Shaping a minibinder for general stress protein 18

The target is general stress protein 18 from Bacillus subtilis: GKKIAVVLTYYFEDSEYTEPAKAFKEAGHELTVIEKEKGKTVKGKQGTAEVTVDASIDDVNSSDFDALLIPGGFSPDQLRADDRFVQFTKAFMTDKKPVFAICHGPQLLINAKALDGRKATGYTSIRVDMENAGADVVDKEVVVCQDQLVTSRTPDDIPAFNRESLALLEK

The starting design is a helical minibinder of 80 residues: SELEEALAEVRRDVERGRVDQRVFRALAEASIPLIKNAPEGAELRRLMAQMIDAFDEGDDAAFARAFRRFERLAREVLRQ

A model of the two together, with the target as the first chain:
């Protein structure tokens, strides 16, 4: 199984973590939830998911992981204000490792300056920001760019998001 | 307090008709201890979720309605 980093904080979109996490674990992959403080919990925007932080951003290296998952909601906006998460994210893109970003998840990629020339999608309200960051934005339930970056728009797209993300993890 | 300052800044933005993303982010972050620890936390979280959704949709009227309810409840909890 692969080692998957998850960057996640308060007000994440509950199903955009729980559904991919379930699918990835069932496929034999290992997830590490990364936030500022190990052992604390973060609660989703919908109030149905509460997730214990497995590691502090200060105690991990991107080299320890095979892939990155960025769930949406309000979480990516909070995380992109902290350069430690931005640089962690950028490292996956630079190293050509799989990155799976749904809904608002691409906000971290915008701040990492990692979308120039990339085909991608995201939540409606951030698509213009992605375009300004140089992305070729398309309105599809899932977009796979260069066998690396998987993006989707909303919780309704999770089945397609999971399918394409798992395909990359199993290569 | 950080929360009281954040509430005041969002109120000013609501009154002028434009809520800045950094200002709203500050309120969301400052609200976490209250949402986590107060008996009213679940209602505060629901109102925050409504503000997040309204902000994403550009729905200023919905944002303002959710914010006024959020602010009233948050200030009441802080007085306890």
């Amino acid at each position: 199984g692969k080692k998957i980093a998850v960057v996640l904080t308060y007000y994440f979109e509950d199903s955009e973590y729980t559904e991919p996490a379930k699918a990835f674990k069932e496929a034999g992959h290992e997830l590490t939830v990364i936030e500022k403080e190990k052992g604390k919990t973060v609660k989703g925007k919908q109030g149905t998911a509460e997730v214990t932080v497995d590691a502090s951003i200060d105690d991990v290296n991107s080299s320890d992981f095979d892939a990155l998952l960025i769930p949406g909601g309000f979480s990516p906006d909070q995380l992109r204000a902290d350069d430690r998460f931005v640089q962690f994210t950028k490292a996956f893109m630079t190293d050509k490792k799989p990155v799976f970003a749904i809904c608002h998840g691409p906000q971290l990629l915008i701040n990492a300056k990692a979308l120039d020339g990339r085909k991608a999608t995201g939540y409606t309200s951030i698509r213009v920001d992605m375009e300004n960051a140089g992305a070729d934005v398309v309105d599809k339930e899932v977009v796979v760019c260069q066998d690396q970056l998987v993006t989707s728009r909303t919780p309704d797209d999770i089945p397609a998001f999971n399918r394409e993300s798992l395909a990359l993890l199993e290569k | 307090s950080e929360l009281e300052e954040a509430l005041a800044e969002v109120r000013r933005d609501v009154e002028r008709g434009r809520v800045d993303q950094r200002v709203f982010r500050a309120l969301a972050e400052a609200s976490i201890p209250l949402i986590k620890n107060a008996p009213e936390g679940a209602e505060l979280r629901r109102l925050m979720a409504q503000m997040i959704d309204a902000f994403d949709e550009g729905d200023d009227a919905a944002f303002a309605r959710a914010f006024r309810r959020f602010e009233r409840l948050a200030r009441e909890v802080l007085r306890q």

The site centers on the target's aromatic Tyr10, Tyr11 and Phe74, which meet nonpolar side chains from the binder's second and third helices. Around them, target Asp77 forms a salt bridge with binder Arg25, target Lys45 forms another with binder Asp53, and target His104 hydrogen-bonds to binder Asp56. All structures and binding outcomes here are computed, not measured.

Each trial modifies the best design so far, called the reference. Substituted residues always belong to the binder.

Trial 1 puts lysine in place of Ile52. Judged against the reference, the variant's predicted hold on the target is far looser. From the third helix, isoleucine nestles against target Tyr11, Lys45 and Phe74. Burying a charge there is probably costly, although the variant cannot be placed reliably enough to tell. Ile52 stays.

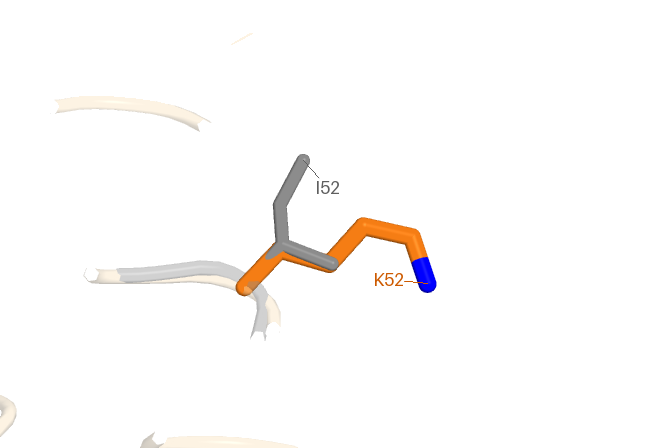
Lysine (new, orange) replaces Ile52 (old, gray), with the old binder overlaid on the new pose and no target residue, otherwise blue, near enough to draw. The close-ups each come from a single predicted structure, whose polar contacts are dashed; the text counts only contacts that most of the models share.

Trial 2 puts aspartate in place of Gln21. The modelled interface is plausibly as stable as before, so the reference stands. Glutamine, on the second helix, hydrogen-bonds to target Asp77, whereas aspartate finds no lasting partner. That bond appears dispensable.

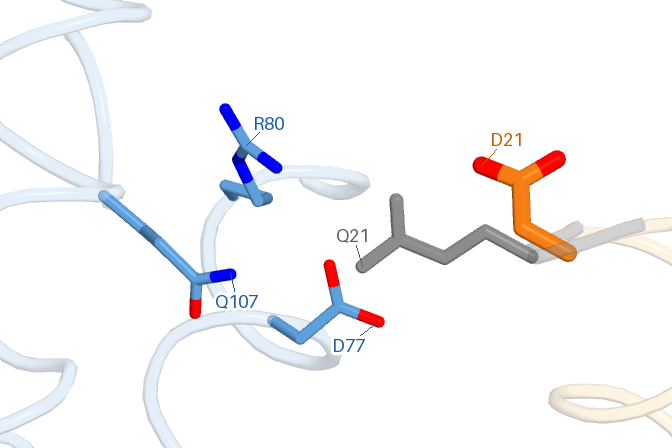
Aspartate in place of Gln21, with target Asp77, Arg80 and Gln107.

Trial 3 puts threonine in place of Gln21, glutamine in place of Glu29 and asparagine in place of Asp53. Introducing them is expected to leave binding intact. Threonine only grazes target Asp77, position 29 still just brushes target Gln78, and the salt bridge to target Lys45 becomes a hydrogen bond. New hydrogen bonds to target Tyr123 may compensate. None of the substitutions is kept.

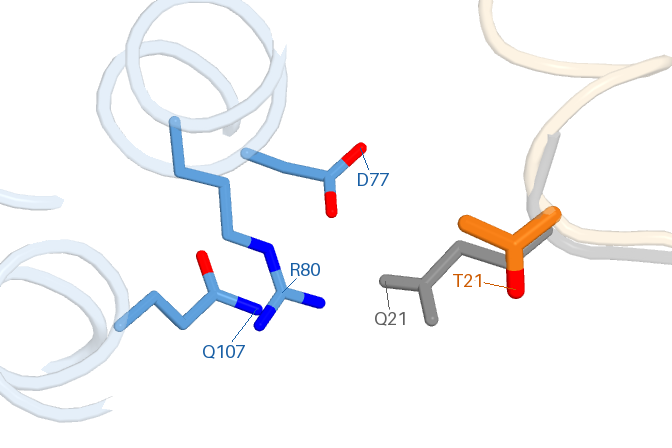
Threonine in place of Gln21, with target Asp77, Arg80 and Gln107.

Trial 4 puts leucine in place of Asp56. Per the model, this probably does not alter affinity. Leucine gives up the hydrogen bond to target His104 but lies against that ring and target Phe74, while its backbone bonds to target Ser125. Nonpolar contact seems to offset the polar loss, and Asp56 remains.

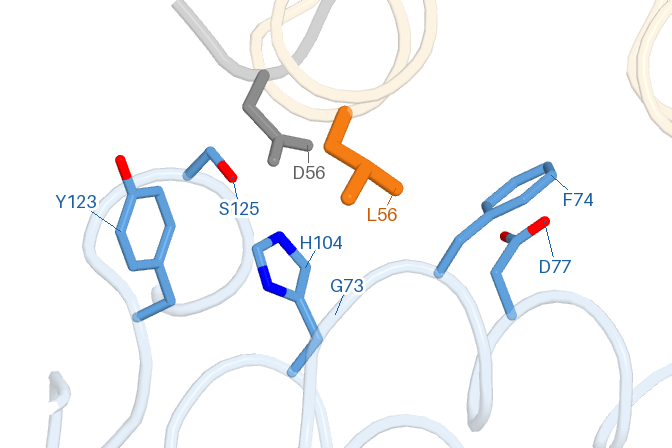
Leucine in place of Asp56, with target Phe74, His104 and Ser125.

Trial 5 puts tyrosine in place of Ile52. Its computed hold is far looser than that of the reference. Tyrosine hydrogen-bonds to target His104 and the Gly73 backbone, but abandons isoleucine's contacts with target Tyr11 and Lys45. Binder Ala28 and Ile32 also lose packing against Tyr11, suggesting that the bulky ring disturbs the central fit. It is discarded.

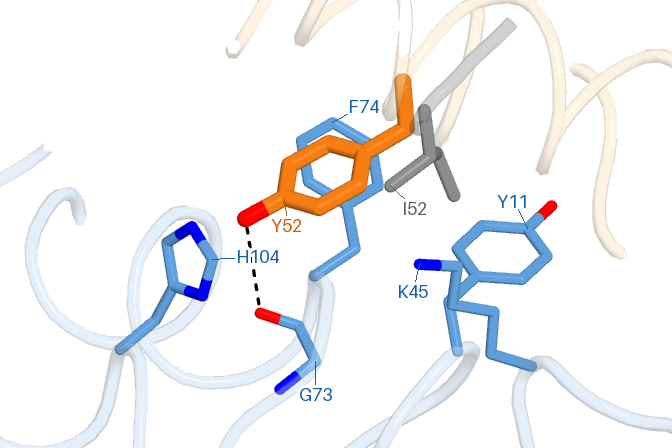
Tyrosine in place of Ile52, with target Tyr11, Gly73, Phe74 and His104.

Trial 6 puts valine in place of Ile32. The predicted interface is plausibly a little more stable. Both side chains rest against target Tyr10 and Tyr11 from the second helix, so the contacts do not explain the gain. This variant becomes the reference.

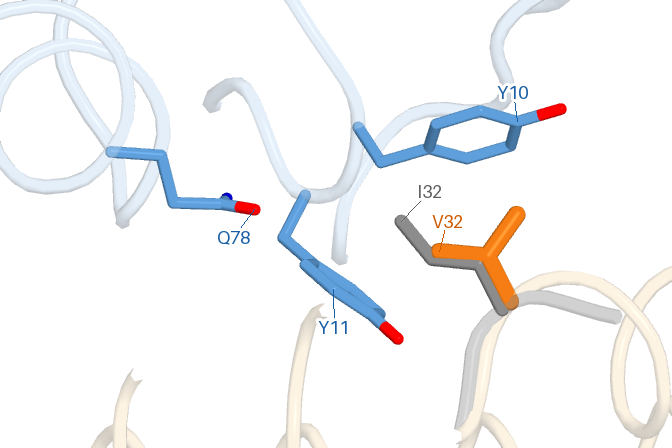
Valine in place of Ile32, with target Tyr10, Tyr11 and Gln78.

Trial 7 puts glutamate in place of Asp13, aspartate in place of Lys36 and serine in place of Ala38. Introducing them is predicted to raise binding. Positions 13 and 38 make no sustained contact with the target. The old lysine skims target Tyr10 and Thr41, whereas aspartate settles against target Lys43. An acid may suit that positive neighbor, but its contribution is not isolated. All three substitutions are carried forward.

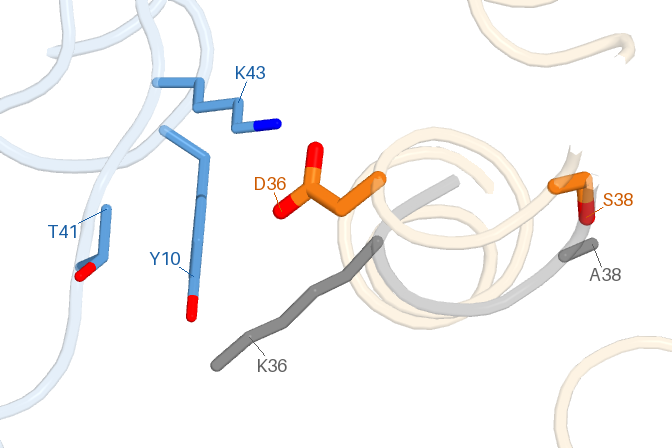
Aspartate in place of Lys36 and serine in place of Ala38, with target Tyr10, Thr41 and Lys43.

Trial 8 puts arginine in place of Glu5, glutamate in place of Asp36 and asparagine in place of Asp53. Per the model, these probably lower affinity sharply. Position 5 lies outside the interface. Glutamate leaves target Lys43 to hydrogen-bond with target Tyr10, and asparagine forfeits the salt bridge to target Lys45. Withdrawing negative charge from both lysines may be the cost, and the set is dropped.

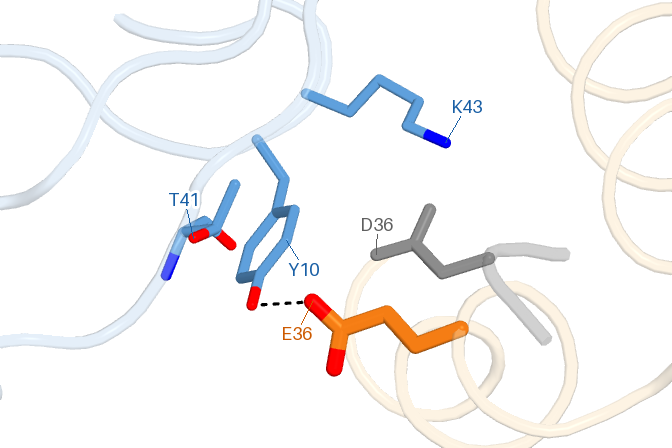
Glutamate in place of Asp36, with target Tyr10, Thr41 and Lys43.

Trial 9 puts glutamate in place of Asp36, glutamine in place of Ile52 and leucine in place of Phe55. Against the reference, the predicted hold is much looser. Glutamate scarcely reaches target Lys43, and neither residue at 55 engages the target. Glutamine sets a polar amide against target Tyr11 and Phe74, while binder Phe24 and Ala28 lose Phe74. A disrupted nonpolar center is a likely contributor, though the effects cannot be separated. The reference is retained.

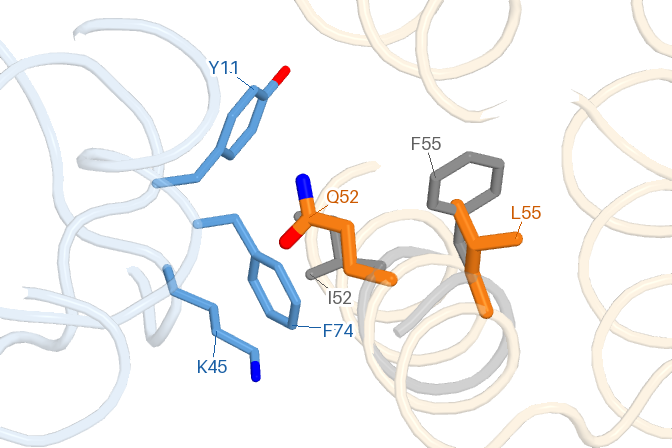
Glutamine in place of Ile52 and leucine in place of Phe55, with target Tyr11, Lys45 and Phe74.

Trial 10 puts leucine in place of Arg45. The computed interface is plausibly as stable as before. Arginine, on the third helix, bonds to the backbone of target Gly44 but brings its positive charge near target Lys43. Leucine instead leans on target Tyr11 and Lys43. Relief from repulsion may balance the lost bond, and the reference is unchanged.

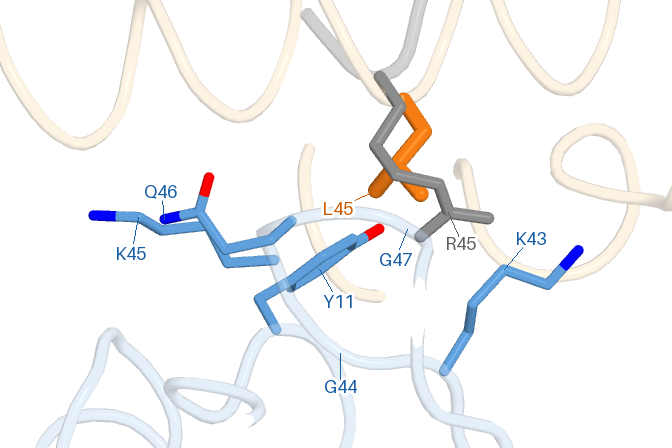
Leucine in place of Arg45, with target Tyr11, Lys43 and Gly44.

Trial 11 puts glutamate in place of Asp36 alone. Introducing it is expected to lower binding. Both acids touch target Lys43, but binder Arg25 loses its bond to the backbone of target Asp77, and binder Arg45 loses target Gly47. The longer side chain may shift how the binder sits. It is not adopted.

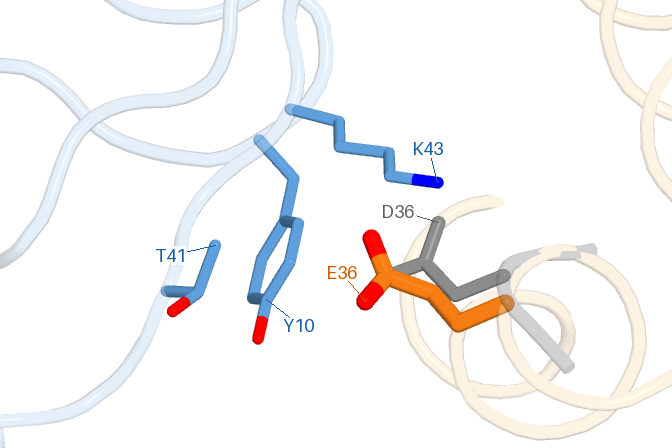
Glutamate in place of Asp36, with target Tyr10, Thr41 and Lys43.

Trial 12 puts arginine in place of Gln21, glutamate in place of Asp36 and leucine in place of Arg45. Per the model, they probably boost affinity slightly. Arg21 turns a hydrogen bond with target Asp77 into a salt bridge, albeit near the positive target Arg80. Glu36 moves from target Lys43 to bond with target Tyr10, and Leu45 meets target Tyr11 and Lys43. Since neither Glu36 nor Leu45 helps alone, the gain may come from Arg21 or from the combination. This variant becomes the reference.

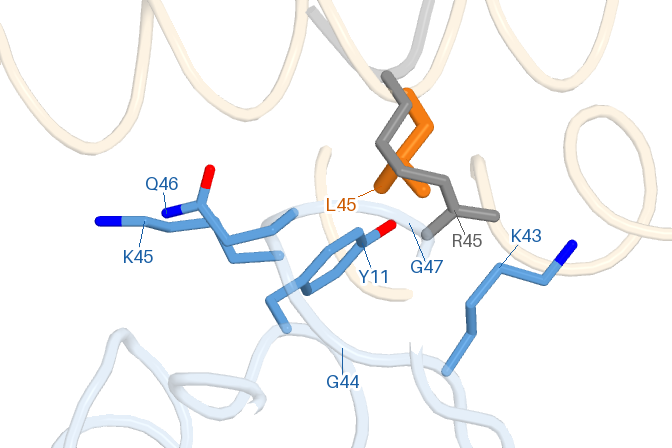
Leucine in place of Arg45, with target Tyr11, Lys43 and Gly44.

Trial 13 puts isoleucine in place of Val32, leucine in place of Met51 and arginine in place of Ala61. The predicted hold is neither firmer nor looser. Isoleucine keeps valine's contacts with target Tyr10 and Tyr11, and the other positions stay clear of the target. Nothing is carried forward.

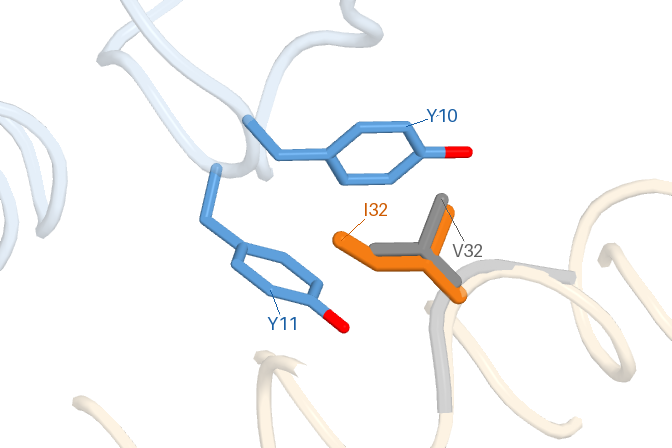
Isoleucine in place of Val32, with target Tyr10 and Tyr11.

Trial 14 puts glutamine in place of Glu29, isoleucine in place of Val32 and aspartate in place of Glu36. The modelled interface is plausibly just as stable. Position 29 trades a salt bridge with target Lys36 for a hydrogen bond to target Gln78, position 32 loses target Tyr11, and position 36 releases target Tyr10. Gains elsewhere, including a bond from binder Asn37 to target Lys43, may compensate. The reference stands.

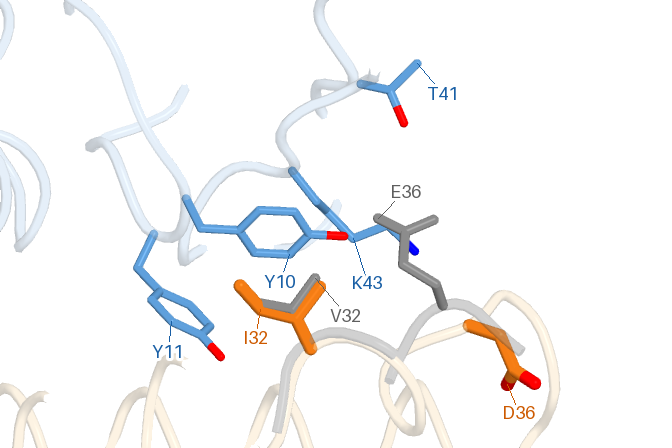
Isoleucine in place of Val32 and aspartate in place of Glu36, with target Tyr10, Tyr11 and Lys43.

Trial 15 puts lysine in place of Arg21, methionine in place of Ala28 and tyrosine in place of Ile35. Introducing them is predicted to lower binding greatly. Lysine preserves the salt bridge to target Asp77, and the larger residues still meet target Tyr11, with tyrosine adding hydrogen bonds. However, binder Phe24 loses target Phe74. Crowding around the target's rings is a possible cause, and the set is rejected.

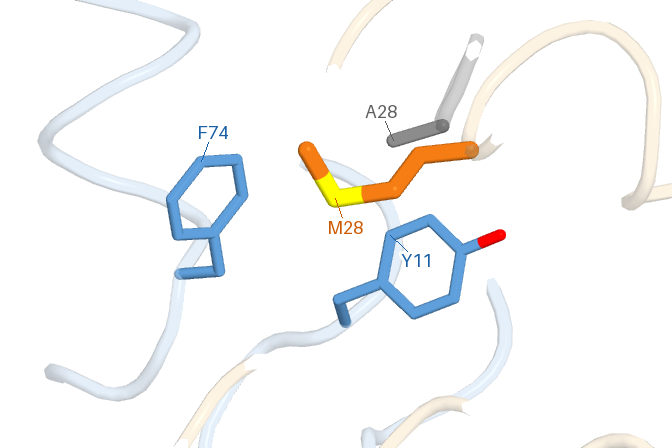
Methionine in place of Ala28, with target Tyr11 and Phe74.

Trial 16 puts tryptophan in place of Glu29. Per the model, affinity probably does not change. The ring lies against target Lys36 where glutamate forms a salt bridge, suggesting a tolerant position. Glu29 stays.

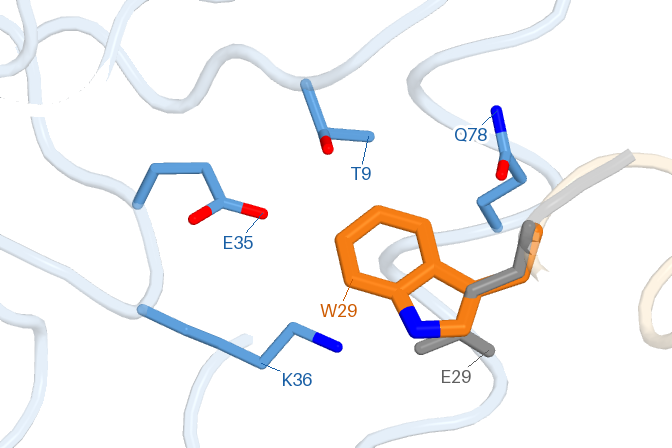
Tryptophan in place of Glu29, with target Lys36 and Gln78.

Trial 17 puts glutamate in place of Arg21, isoleucine in place of Val32 and alanine in place of Ser38. Judged against the reference, the computed hold is looser. Position 32 keeps its partners and position 38 still has none. Glutamate pairs with target Arg80 but faces the like charge of target Asp77, whose backbone bond to binder Arg25 disappears. Repulsion may contribute, although aspartate is tolerated here in trial 2. The variant is set aside.

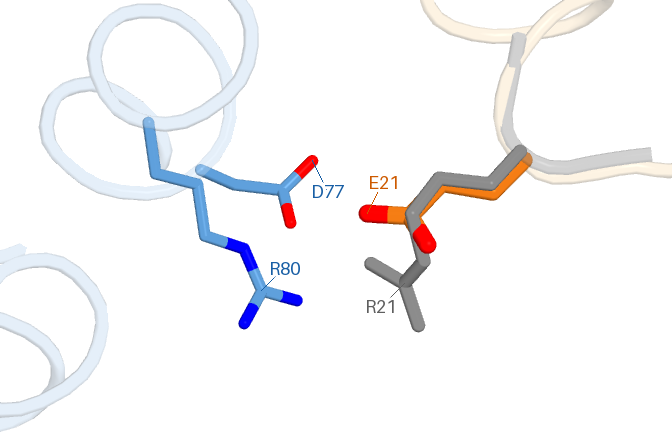
Glutamate in place of Arg21, with target Asp77 and Arg80.

The best design comes from trial 12 and is predicted to bind far better than the start. It carries Glu13, Arg21, Val32, Glu36, Ser38 and Leu45: SELEEALAEVRREVERGRVDRRVFRALAEASVPLIENSPEGAELLRLMAQMIDAFDEGDDAAFARAFRRFERLAREVLRQ

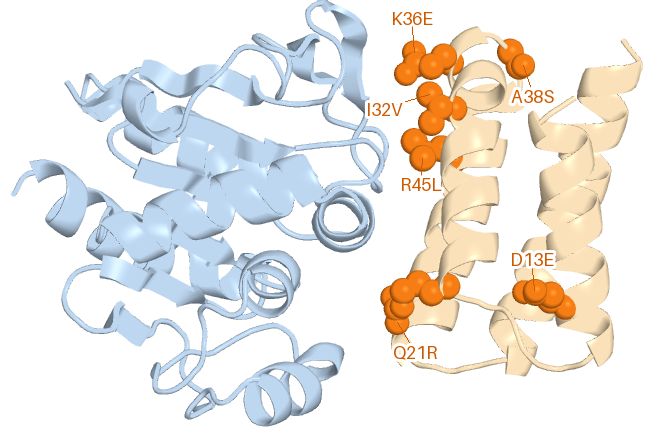
The final complex, with the target pale blue, the binder pale orange and side chains that differ from the start as orange spheres.

The predictions favor a closely fitted nonpolar surface over target Tyr10, Tyr11 and Phe74, built from binder Phe24, Ala28, Ile35, Met48, valine or isoleucine at 32, and especially Ile52. Around it they favor complementary charges, with binder Arg25 and perhaps Arg21 facing target Asp77, and binder Asp53 facing target Lys45. An acid appears to suit binder position 36, its preferred length depending on the other substitutions, while positions 29, 45 and 56 accept either charged or nonpolar side chains. The predictions argue against lysine or tyrosine at 52 and, less certainly, against glutamine there or enlarging positions 28 and 35 together, even when new hydrogen bonds result.